Researcher: The target is Cmr5, the CRISPR type III-B/RAMP module-associated protein from Paenibacillus aquistagni. Its sequence, numbered from the first residue shown: MKSIDHHYAKVAYQCVMQQSEATGSEAESYGRLCHKFPSMVMLNGLRLTATYFYSNHKEDPAYLRYLEDMGQALNFAEWNNIPDAEYRHLSRNALQASIWFKRYAEAILHVNAEQISLYKEGAQK
The starting nanobody, also numbered straight along the chain: QVQLQESGGGLVQAGGSLRLSCAASGSSIKNARTTWYRQAPGKQREWVATMSKKGTALYASSVEGRFTLSRDNAKNTVYLQMNSLKPEDTAVYYCNLLTDDGQYWGQGTQVTVSS

Folding the sequences together gives this model.
């Protein structure tokens, strides 16, 4: 494990553990965002993903909680104004860190992407 | 209306200590996440430390072991104890409160650490 990966794993663990102190619905919302973020970055890029998360915090404060937590891992706070010069590096690091958040959302919050996919297909209901 | 007032900043020599305060009104800190950020001139704002609703603290690696968060629910105030201060800790320190209704910022308090 690279030393930066060890840092991301440590920060993600601590952040997700804090979310396990929340109500079940708050923890579930956060956990879904842990799965959603890396998929959206891969599809739409970091800038659009961060703008979407920042814009939706009034609907669900988990969006801003996730951005703040990712900022802790990356030592970055200005999600609504990502510098062009650092964009590619920040995007790669955000994807790398987000994998650990997703893993801990599964392990600690018990929120899995497979549950959403099964429900969407309607196979069991 | 929620208001945050930072205090406790100042000039201190390297190796010294300061205690910053973030006093909230209009909302209870026990129902919110409280975060300290700092910003040095010409640099982007960086995360320093966060206290969860339950009172659990997390720290940036650059300050871990030197800075300690605490809170006093009766005074509705969060504290940042800063020990073993270094010149690179020089910045304006901002308090942020994240509630279910949104986030709120204080105006900041200057910390200057001389060598």
């Amino acid at each position: 494990m690279k030393s930066i990966d060890h840092h991301y794993a440590k920060v993600a663990y601590q952040c997700v553990m804090q979310q396990s102190e929340a109500t079940g619905s708050e923890a579930e919302s956060y956990g879904r965002l842990c799965h959603k973020f890396p998929s959206m970055v891969m599809l739409n890029g970091l800038r659009l993903t961060a703008t979407y998360f920042y814009s939706n915090h009034k609907e669900d404060p988990a969006y801003l909680r996730y951005l703040e937590d990712m900022g802790q891992a990356l030592n970055f706070a200005e999600w609504n104004n990502i510098p062009d010069a650092e964009y590619r590096h920040l995007s790669r690091n955000a994807l790398q860190a987000s994998i650990w958040f997703k893993r801990y959302a599964e392990a600690i919050l018990h929120v899995n992407a497979e549950q959403i996919s099964l429900y969407k297909e309607g196979a069991q209901k | 209306q929620v208001q945050l007032q930072e205090s406790g900043g100042g000039l201190v020599q390297a190796g010294g200590s300061l205690r910053l305060s973030c006093a909230a009104s209009g909302s209870s800190i026990k129902n919110a996440r409280t975060t300290w950020y700092r910003q040095a001139p010409g640099k982007q704002r960086e995360w320093v430390a966060t206290m969860s609703k339950k009172g659990t603290a997390l720290y940036a690696s650059s300050v871990e072991g030197r800075f300690t968060l605490s809170r006093d629910n009766a005074k509705n105030t969060v504290y940042l104890q800063m020990n073993s201060l270094k010149p690179e800790d020089t910045a304006v320190y901002y308090c942020n409160l994240l509630t279910d209704d949104g986030q709120y910022w204080g105006q900041g308090t200057q910390v200057t650490v001389s060598s």
The structures here are computed, and the binding effects, however plausible, are predictions and not measurements.

Researcher: The first edit is L58W, in CDR2. Does it make the binder–target association less stable?

Modeller: No, the association is predicted to become more stable, so W58 enters the working design. L58 packs on the target's Q14, C15 and Q18. W58 keeps only the packing on Q18 but adds a hydrogen bond to the target's Q72. Elsewhere the binder's R45 loses its salt bridge with the target's E78, and the backbone hydrogen bond from T56 to Q18 goes too. A likely reason for the gain is that tryptophan is both large and able to hydrogen-bond, which suits a surface rich in glutamine.

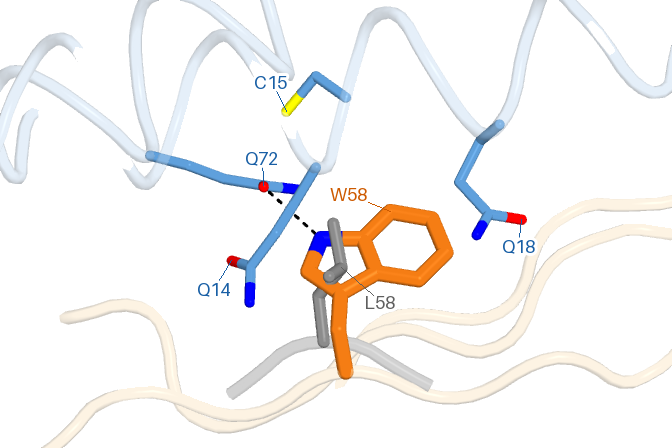
The L58W edit, with the old side chain in gray, the new one in orange and the target's Q14, C15, Q18 and Q72 in blue. Each close-up shows one of several predicted models, with close polar atoms joined by dashes; some don't hold up in repeat predictions, and the text doesn't count them.

Researcher: Next is K53R, also in CDR2. Is this variant an improvement over the working design for binding the target?

Modeller: No, it's predicted to be a large step backward, and K53 stays. In the working design K53 only grazes the target's E26. With R53 the model doesn't settle on a placement it can trust, so there are no new contacts to read. Both side chains are positively charged, so charge alone can't account for the drop. Arginine's bulkier head group may fit less well here, but the contacts don't show that.

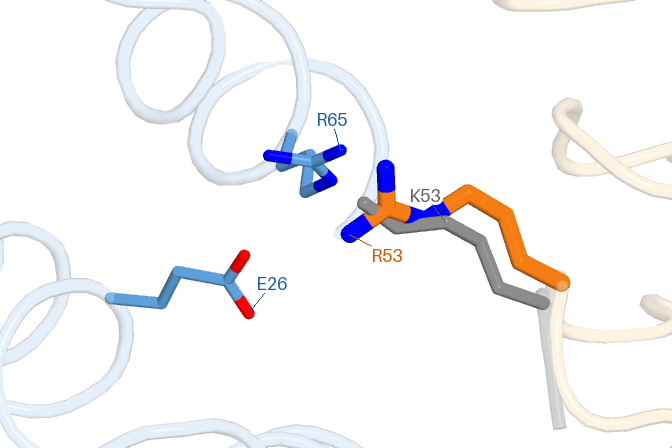
The K53R edit beside the target's E26 and R65.

Researcher: Now R33K/K53R, which pairs that CDR2 edit with one in CDR1. How would you characterise the binding outcome?

Modeller: Severely impaired binding, by prediction, so neither edit is kept. Before the change, R33 forms salt bridges with the target's E68 and D69, while K53 lies lightly against E26. Afterwards neither new side chain has a dependable position. K53R already scores badly alone in this same design, so this result can't say what R33K contributes. One possibility is that lysine, though still positive, is a poorer partner than arginine for two neighbouring acids.

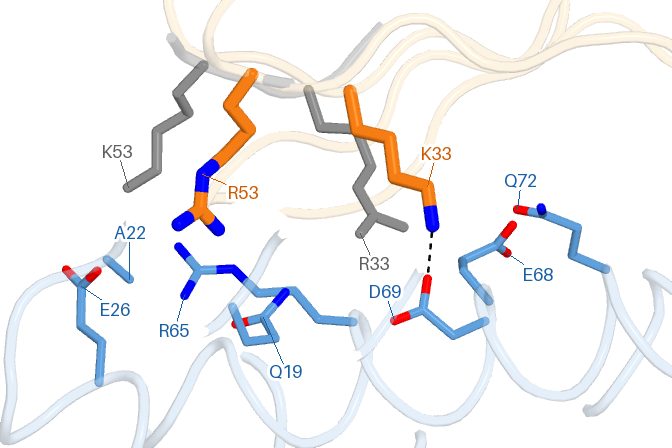
The R33K/K53R edits with the target's Q19, A22, E26, R65, E68, D69 and Q72.

Researcher: The next variant is K30S/N96H, with one edit in CDR1 and one in CDR3. Does it strengthen the binding of the binder to the target?

Modeller: Yes, it is predicted to strengthen binding, and both edits join the working design. Position 30 has no steady contact with the target, either as lysine or as serine. At position 96, asparagine just brushes the target's E68, whereas histidine hydrogen-bonds to it. Other contacts appear as well: R45 regains its salt bridge with E78, and Q103 both hydrogen-bonds to and packs on the target's Y54. The new bond from H96 is a plausible source of the gain, but the edits arrive together, so neither can claim it.

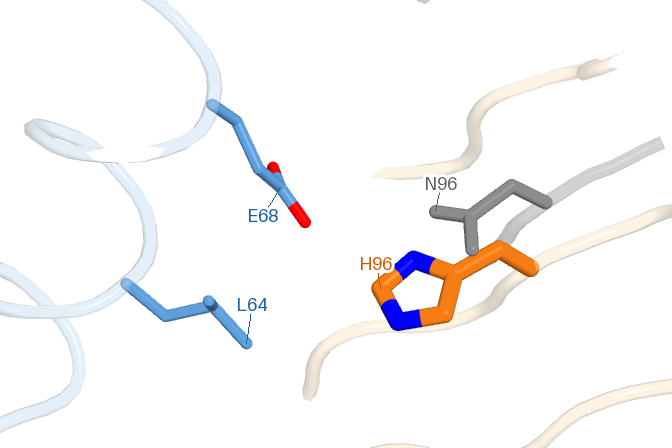
The N96H edit near the target's L64 and E68.

Researcher: What about H96N/G102Q, both in CDR3? The first puts the original asparagine back. Does this variant bind the target less well than the working design?

Modeller: Yes, much less well, according to the prediction, so H96 and G102 remain. N96 returns to a slight touch on E68 in place of the hydrogen bond. G102 lies lightly against the target's H57 and K58, and Q102 does little more against H57 and L64. The larger change is next door, where Q103 loses its contacts with Y54 and L64. New hydrogen bonds from T35 to E68 and from the backbone of D101 to H57 don't make up for it, and K53 now sits near the target's R65, which is also positive. Putting a long side chain where glycine was may disturb this loop, though the pair doesn't separate the two effects.

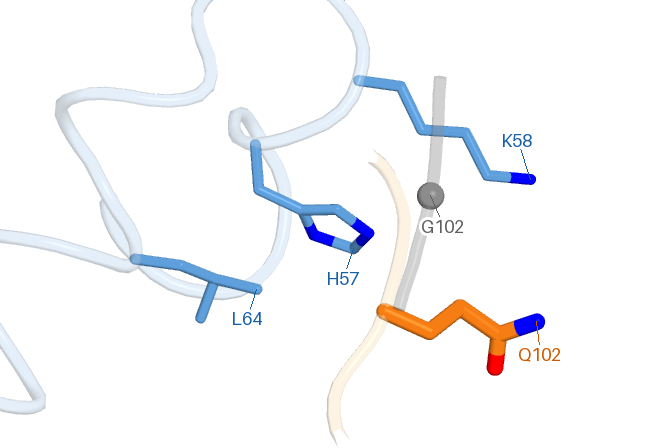
The G102Q edit with the target's H57, K58 and L64.

Researcher: Take K53R alone again, this time in the design that carries W58, S30 and H96. Does it make the association less stable?

Modeller: Yes, the association is predicted to become far less stable, and K53 stays. This time there are contacts to compare. K53 forms a salt bridge with the target's E26. R53 gives that up and lies near R65, positive against positive. T35 gains a hydrogen bond to E68, which evidently isn't enough. Exchanging an attraction for a repulsion is a reasonable explanation.

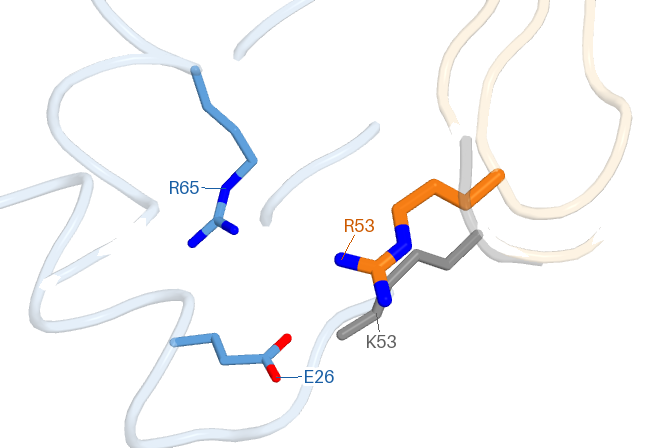
The K53R edit in the updated design, with the target's E26 and R65.

Researcher: Next is T50V/D100K, in CDR2 and CDR3. Is it an improvement over the working design?

Modeller: No, it's a big step backward in the prediction, and both edits are dropped. T50 hydrogen-bonds to the target's Q72, and D100 lightly touches H57, K58 and P61. Neither V50 nor K100 is placed with any confidence. Valine's side chain can't form a hydrogen bond, so the link to Q72 would be lost, which may be part of the cost. What K100 adds to the damage can't be told from this pair.

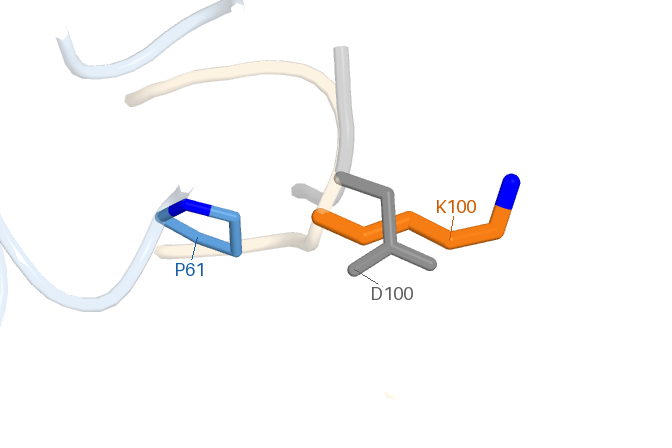
The D100K edit near the target's P61.

Researcher: R33N/Q103N changes one residue in CDR1 and one in CDR3. What is the binding outcome?

Modeller: Greatly impaired binding, as predicted, so R33 and Q103 are retained. R33 packs on the target's R65 and makes salt bridges with E68 and D69. Q103 hydrogen-bonds to Y54 and packs on Y54 and L64. The model finds no reliable position for either asparagine. N33 has no charge and so can't form those salt bridges, a probable loss, but the share due to Q103N stays open.

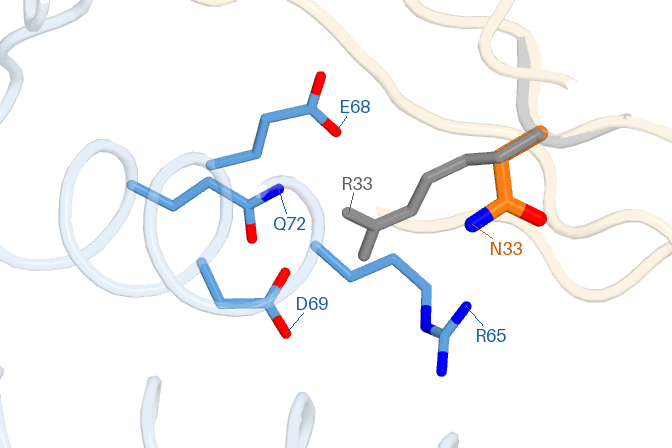
The R33N edit, with the variant laid onto the earlier design's pose and the target's R65, E68, D69 and Q72 shown.

Researcher: H96Y/G102Q puts an aromatic residue at 96 and glutamine at 102. Does it strengthen binding?

Modeller: No, binding is predicted to get weaker, plainly though not drastically. H96 and G102 stay. Y96 keeps the hydrogen bond to the target's E68 and packs against it too, so position 96 appears to lose nothing. Q102 has no steady contact, where G102 at least grazed H57 and K58. The listed contacts don't really explain the drop. A cost from the bulk added at 102 is possible, but it isn't isolated here.

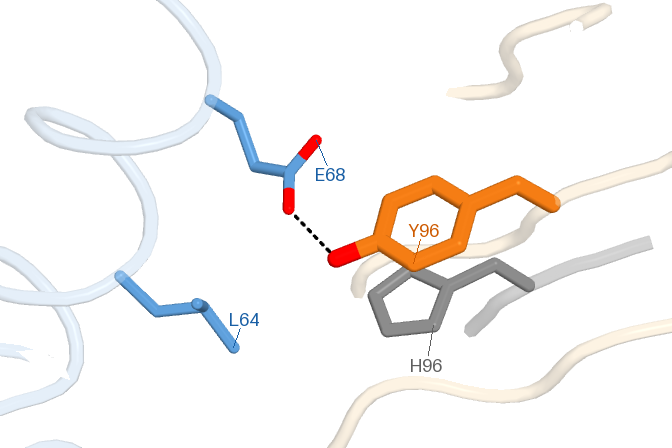
The H96Y edit with the target's L64 and E68.

Researcher: Now T35S/G102Q, which pairs a CDR1 edit with the same glutamine. Does this variant bind less well than the working design?

Modeller: Yes, the model expects it to bind far less well, and the working design is unchanged. T35 merely brushes the target's E68, while S35 hydrogen-bonds to it. Q102 makes only light contact with Y54, H57 and L64. Two other contacts appear, with E46 packing on the target's N75 and the backbone of D101 hydrogen-bonding to H57. Against that, Q103 again loses its hold on Y54 and L64, and K53 drifts close to the like-charged R65. As with H96N/G102Q, bulk at 102 could be what unsettles Q103, but both variants carry a second edit.

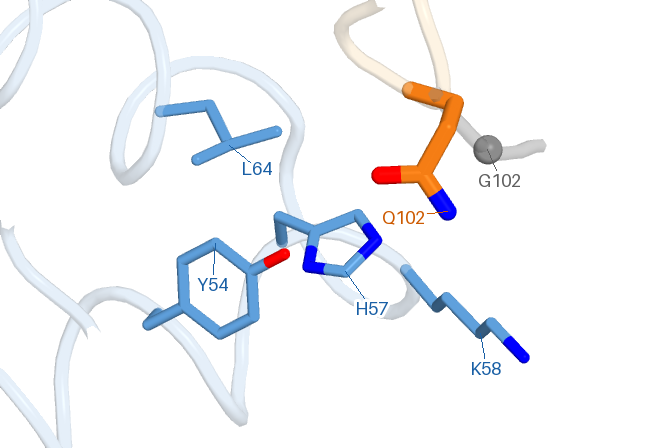
The G102Q edit with the target's Y54, H57, K58 and L64.

Researcher: W58F/D101G alters the CDR2 tryptophan and a CDR3 aspartate. Does it make the association less stable?

Modeller: Yes, much less stable, by prediction, so W58 and D101 stay. W58 packs on the target's Q14 and Q18 and hydrogen-bonds to Q72, and D101 slightly touches K58. Neither replacement has a trustworthy position. Phenylalanine is aromatic too, but its side chain can't make the hydrogen bond to Q72, which may matter. The effect of D101G can't be separated out.

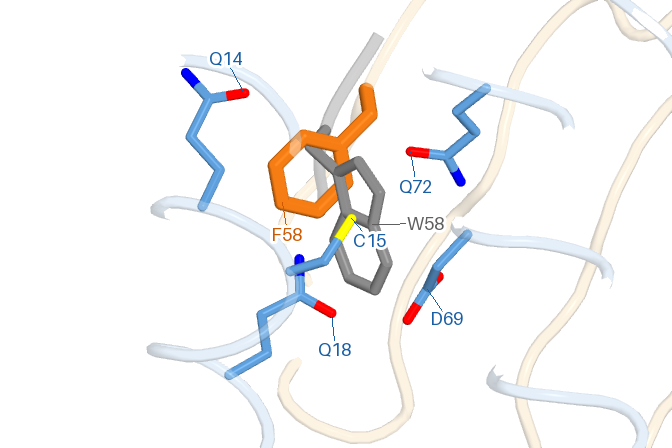
The W58F edit with the target's Q14, C15, Q18, D69 and Q72.

Researcher: Q103S is a single edit in CDR3. Is it an improvement over the working design?

Modeller: No, it's predicted to be a large step backward, and Q103 is kept. Q103 hydrogen-bonds to the target's Y54 and packs on Y54 and L64, while S103 is left with a faint touch on L64. D100 picks up a salt bridge with the target's R65, but K53 moves close to that same residue, with like charges facing. Serine is polar but short, so it probably can't replace glutamine's reach. Here the edit stands alone, so the loss belongs to it.

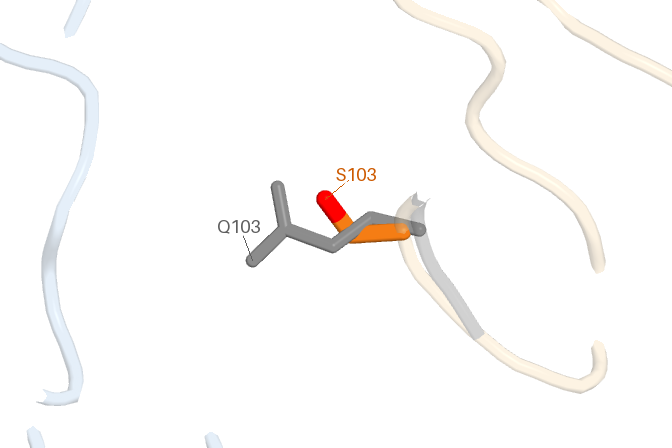
The Q103S edit, with the old binder laid onto the new pose.

Researcher: R33K now comes without a partner. How would you characterise the outcome?

Modeller: Strongly impaired binding, in the prediction, so R33 stays. R33 packs on the target's R65 and forms salt bridges with E68 and D69, whereas K33 has no well-defined placement. Lysine keeps the positive charge, so charge by itself seems not to be enough. Arginine's broader head group, with more hydrogen-bonding capacity, may be better suited to a pair of acids.

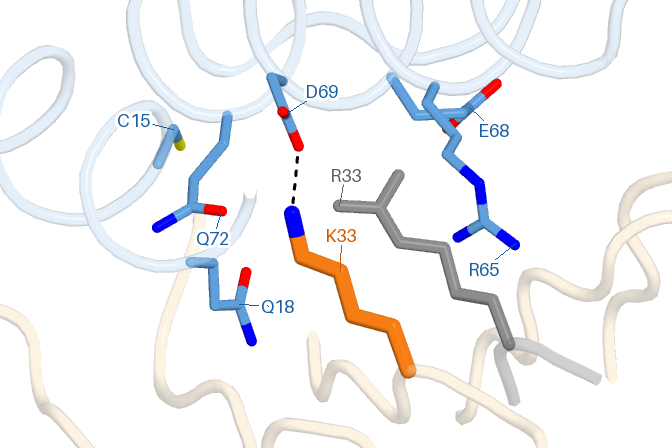
The R33K edit with the target's C15, Q18, R65, E68, D69 and Q72.

Researcher: L98Q puts a polar side chain in CDR3. Does it strengthen binding?

Modeller: No, binding is predicted to get much weaker, and L98 remains. L98 packs on the target's L64 and on R65. Q98 can't be placed confidently, so its own contacts are unknown. Leucine is greasy and glutamine is polar, so the likely cost is the hydrophobic packing against L64.

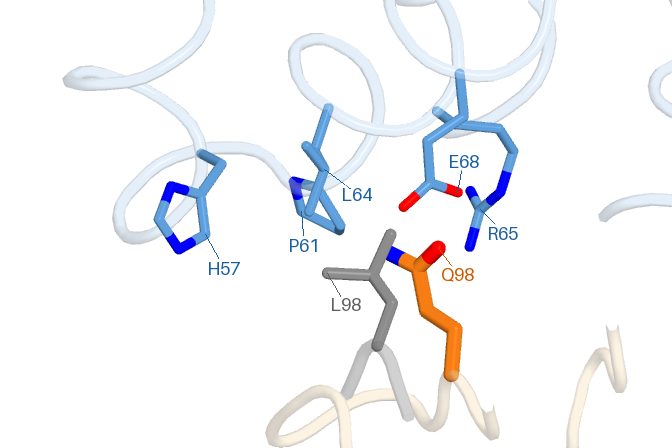
The L98Q edit with the target's H57, P61, L64, R65 and E68.

Researcher: D101S is another single edit in CDR3. Does this variant bind less well than the working design?

Modeller: No, it is predicted to bind better, and S101 joins the working design. The contact at 101 hardly changes, since aspartate and serine both just touch the target's K58. Around it, L98 adds packing on P61, but Q103 stops packing on Y54 and D100 comes near the target's E26, negative against negative. With gains and losses mixed like this, the contacts don't explain the improvement.

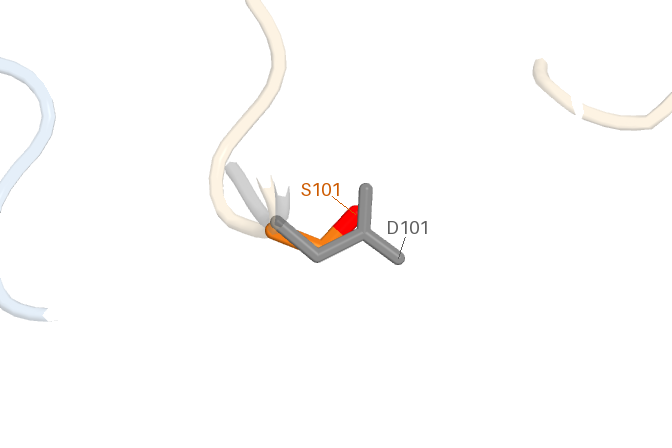
The D101S edit in CDR3.

Researcher: K53R/A57G changes two CDR2 positions. Does it make the association less stable?

Modeller: Yes, far less stable, as modelled, so K53 and A57 stay. K53 holds its salt bridge with the target's E26, and A57 has no steady contact to lose. Neither R53 nor G57 settles into a credible position. The drop is in line with K53R alone, where arginine also fails to replace lysine, though glycine's added flexibility could contribute.

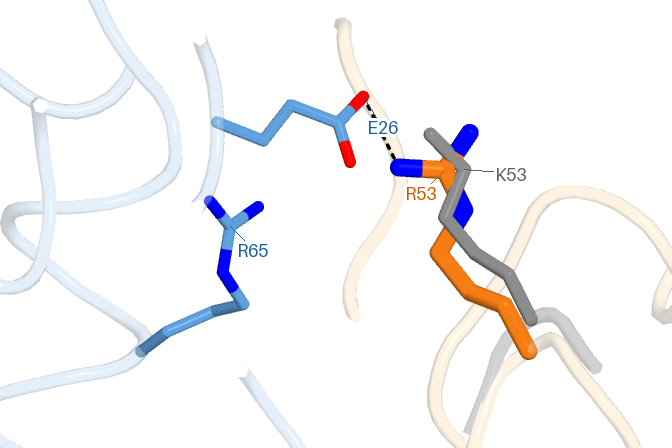
The K53R edit, from the K53R/A57G variant, with the target's E26 and R65.

Researcher: T50N keeps a polar side chain at position 50. Is it an improvement over the working design?

Modeller: No, it's a large step backward by prediction, and T50 is retained. On its own account N50 looks good, because it keeps the hydrogen bond to the target's Q72 and adds one to Q18. R33 also gains a hydrogen bond to Q18, and S52 one to E21. The losses lie around it: R33 no longer packs on R65, R45 no longer packs on E78, and K53 trades its salt bridge with E26 for a place beside the like-charged R65. Asparagine's different size and shape may disturb these neighbours, so more hydrogen bonds don't guarantee a better prediction.

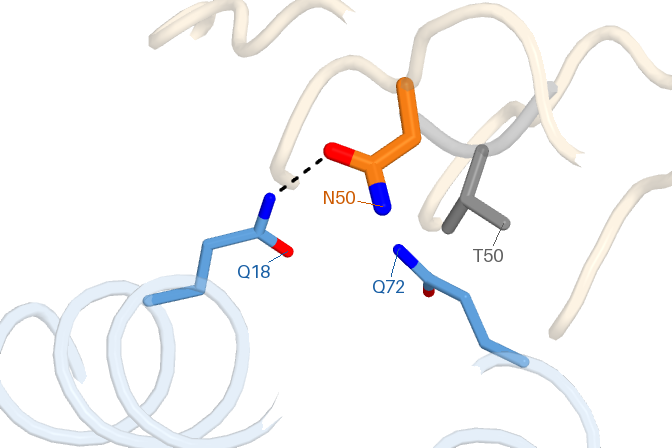
The T50N edit with the target's Q18 and Q72.

Researcher: Finally, R33K/K53R returns in the present working design. What is the binding outcome?

Modeller: Heavily impaired binding is predicted, and both original residues stay. R33 packs on the target's R65 and pairs with E68 and D69, while K53 pairs with E26. Neither K33 nor R53 has a position worth reading. Each edit is also predicted to be very harmful alone in an earlier design, which suggests that these two positive positions are not interchangeable.

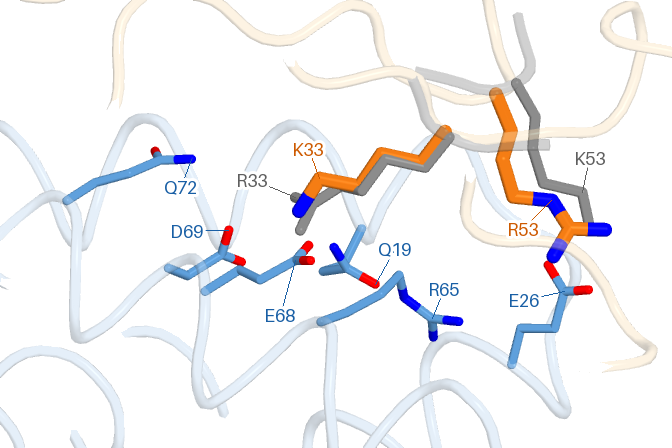
The R33K/K53R edits, with the variant laid onto the earlier design's pose and the target's Q19, E26, R65, E68, D69 and Q72 shown.

Researcher: Which design is the overall best, then?

Modeller: It is the one carrying L58W, K30S, N96H and D101S, predicted to bind far better than the start, with moderate confidence in its interface.
The final sequence: QVQLQESGGGLVQAGGSLRLSCAASGSSISNARTTWYRQAPGKQREWVATMSKKGTAWYASSVEGRFTLSRDNAKNTVYLQMNSLKPEDTAVYYCHLLTDSGQYWGQGTQVTVSS

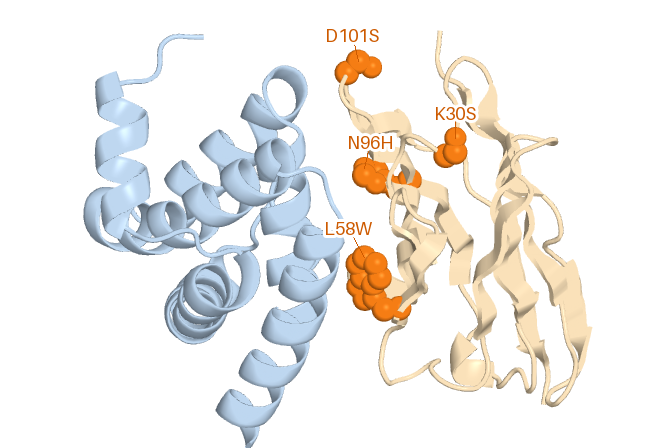
The whole final complex, with the target in pale blue, the binder in pale orange and the side chains that differ from the start as orange spheres.

Researcher: What does this target want from a binder?

Modeller: The predictions favor a few well-matched side chains over sheer numbers of contacts. Arginine at 33 faces the target's E68 and D69, and lysine at 53 faces E26. Swapping either for the other positive residue is predicted to be costly, so match the side chain as well as the charge.

In CDR2, position 58 favors tryptophan over leucine, for packing on Q18 and a hydrogen bond to Q72. Phenylalanine there fares badly, but only alongside D101G. Position 50 favors threonine. Asparagine fails alone despite its extra hydrogen bond, and valine fails together with D100K.

In CDR3, keep a greasy leucine at 98 against P61 and L64, and a glutamine at 103 to reach Y54 and L64. Serine at 103 is too little, and asparagine fares poorly alongside R33N. Histidine at 96 is promising for its bond to E68, but it arrives with K30S, and its replacements are only tried with G102Q. Serine at 101 is favored over aspartate, for reasons the contacts leave unclear.

Avoid a polar side chain at 98, and avoid changes that push K53 toward the target's R65. Be wary of glutamine at 102 as well: every variant with it is predicted to be worse, though never with that edit alone.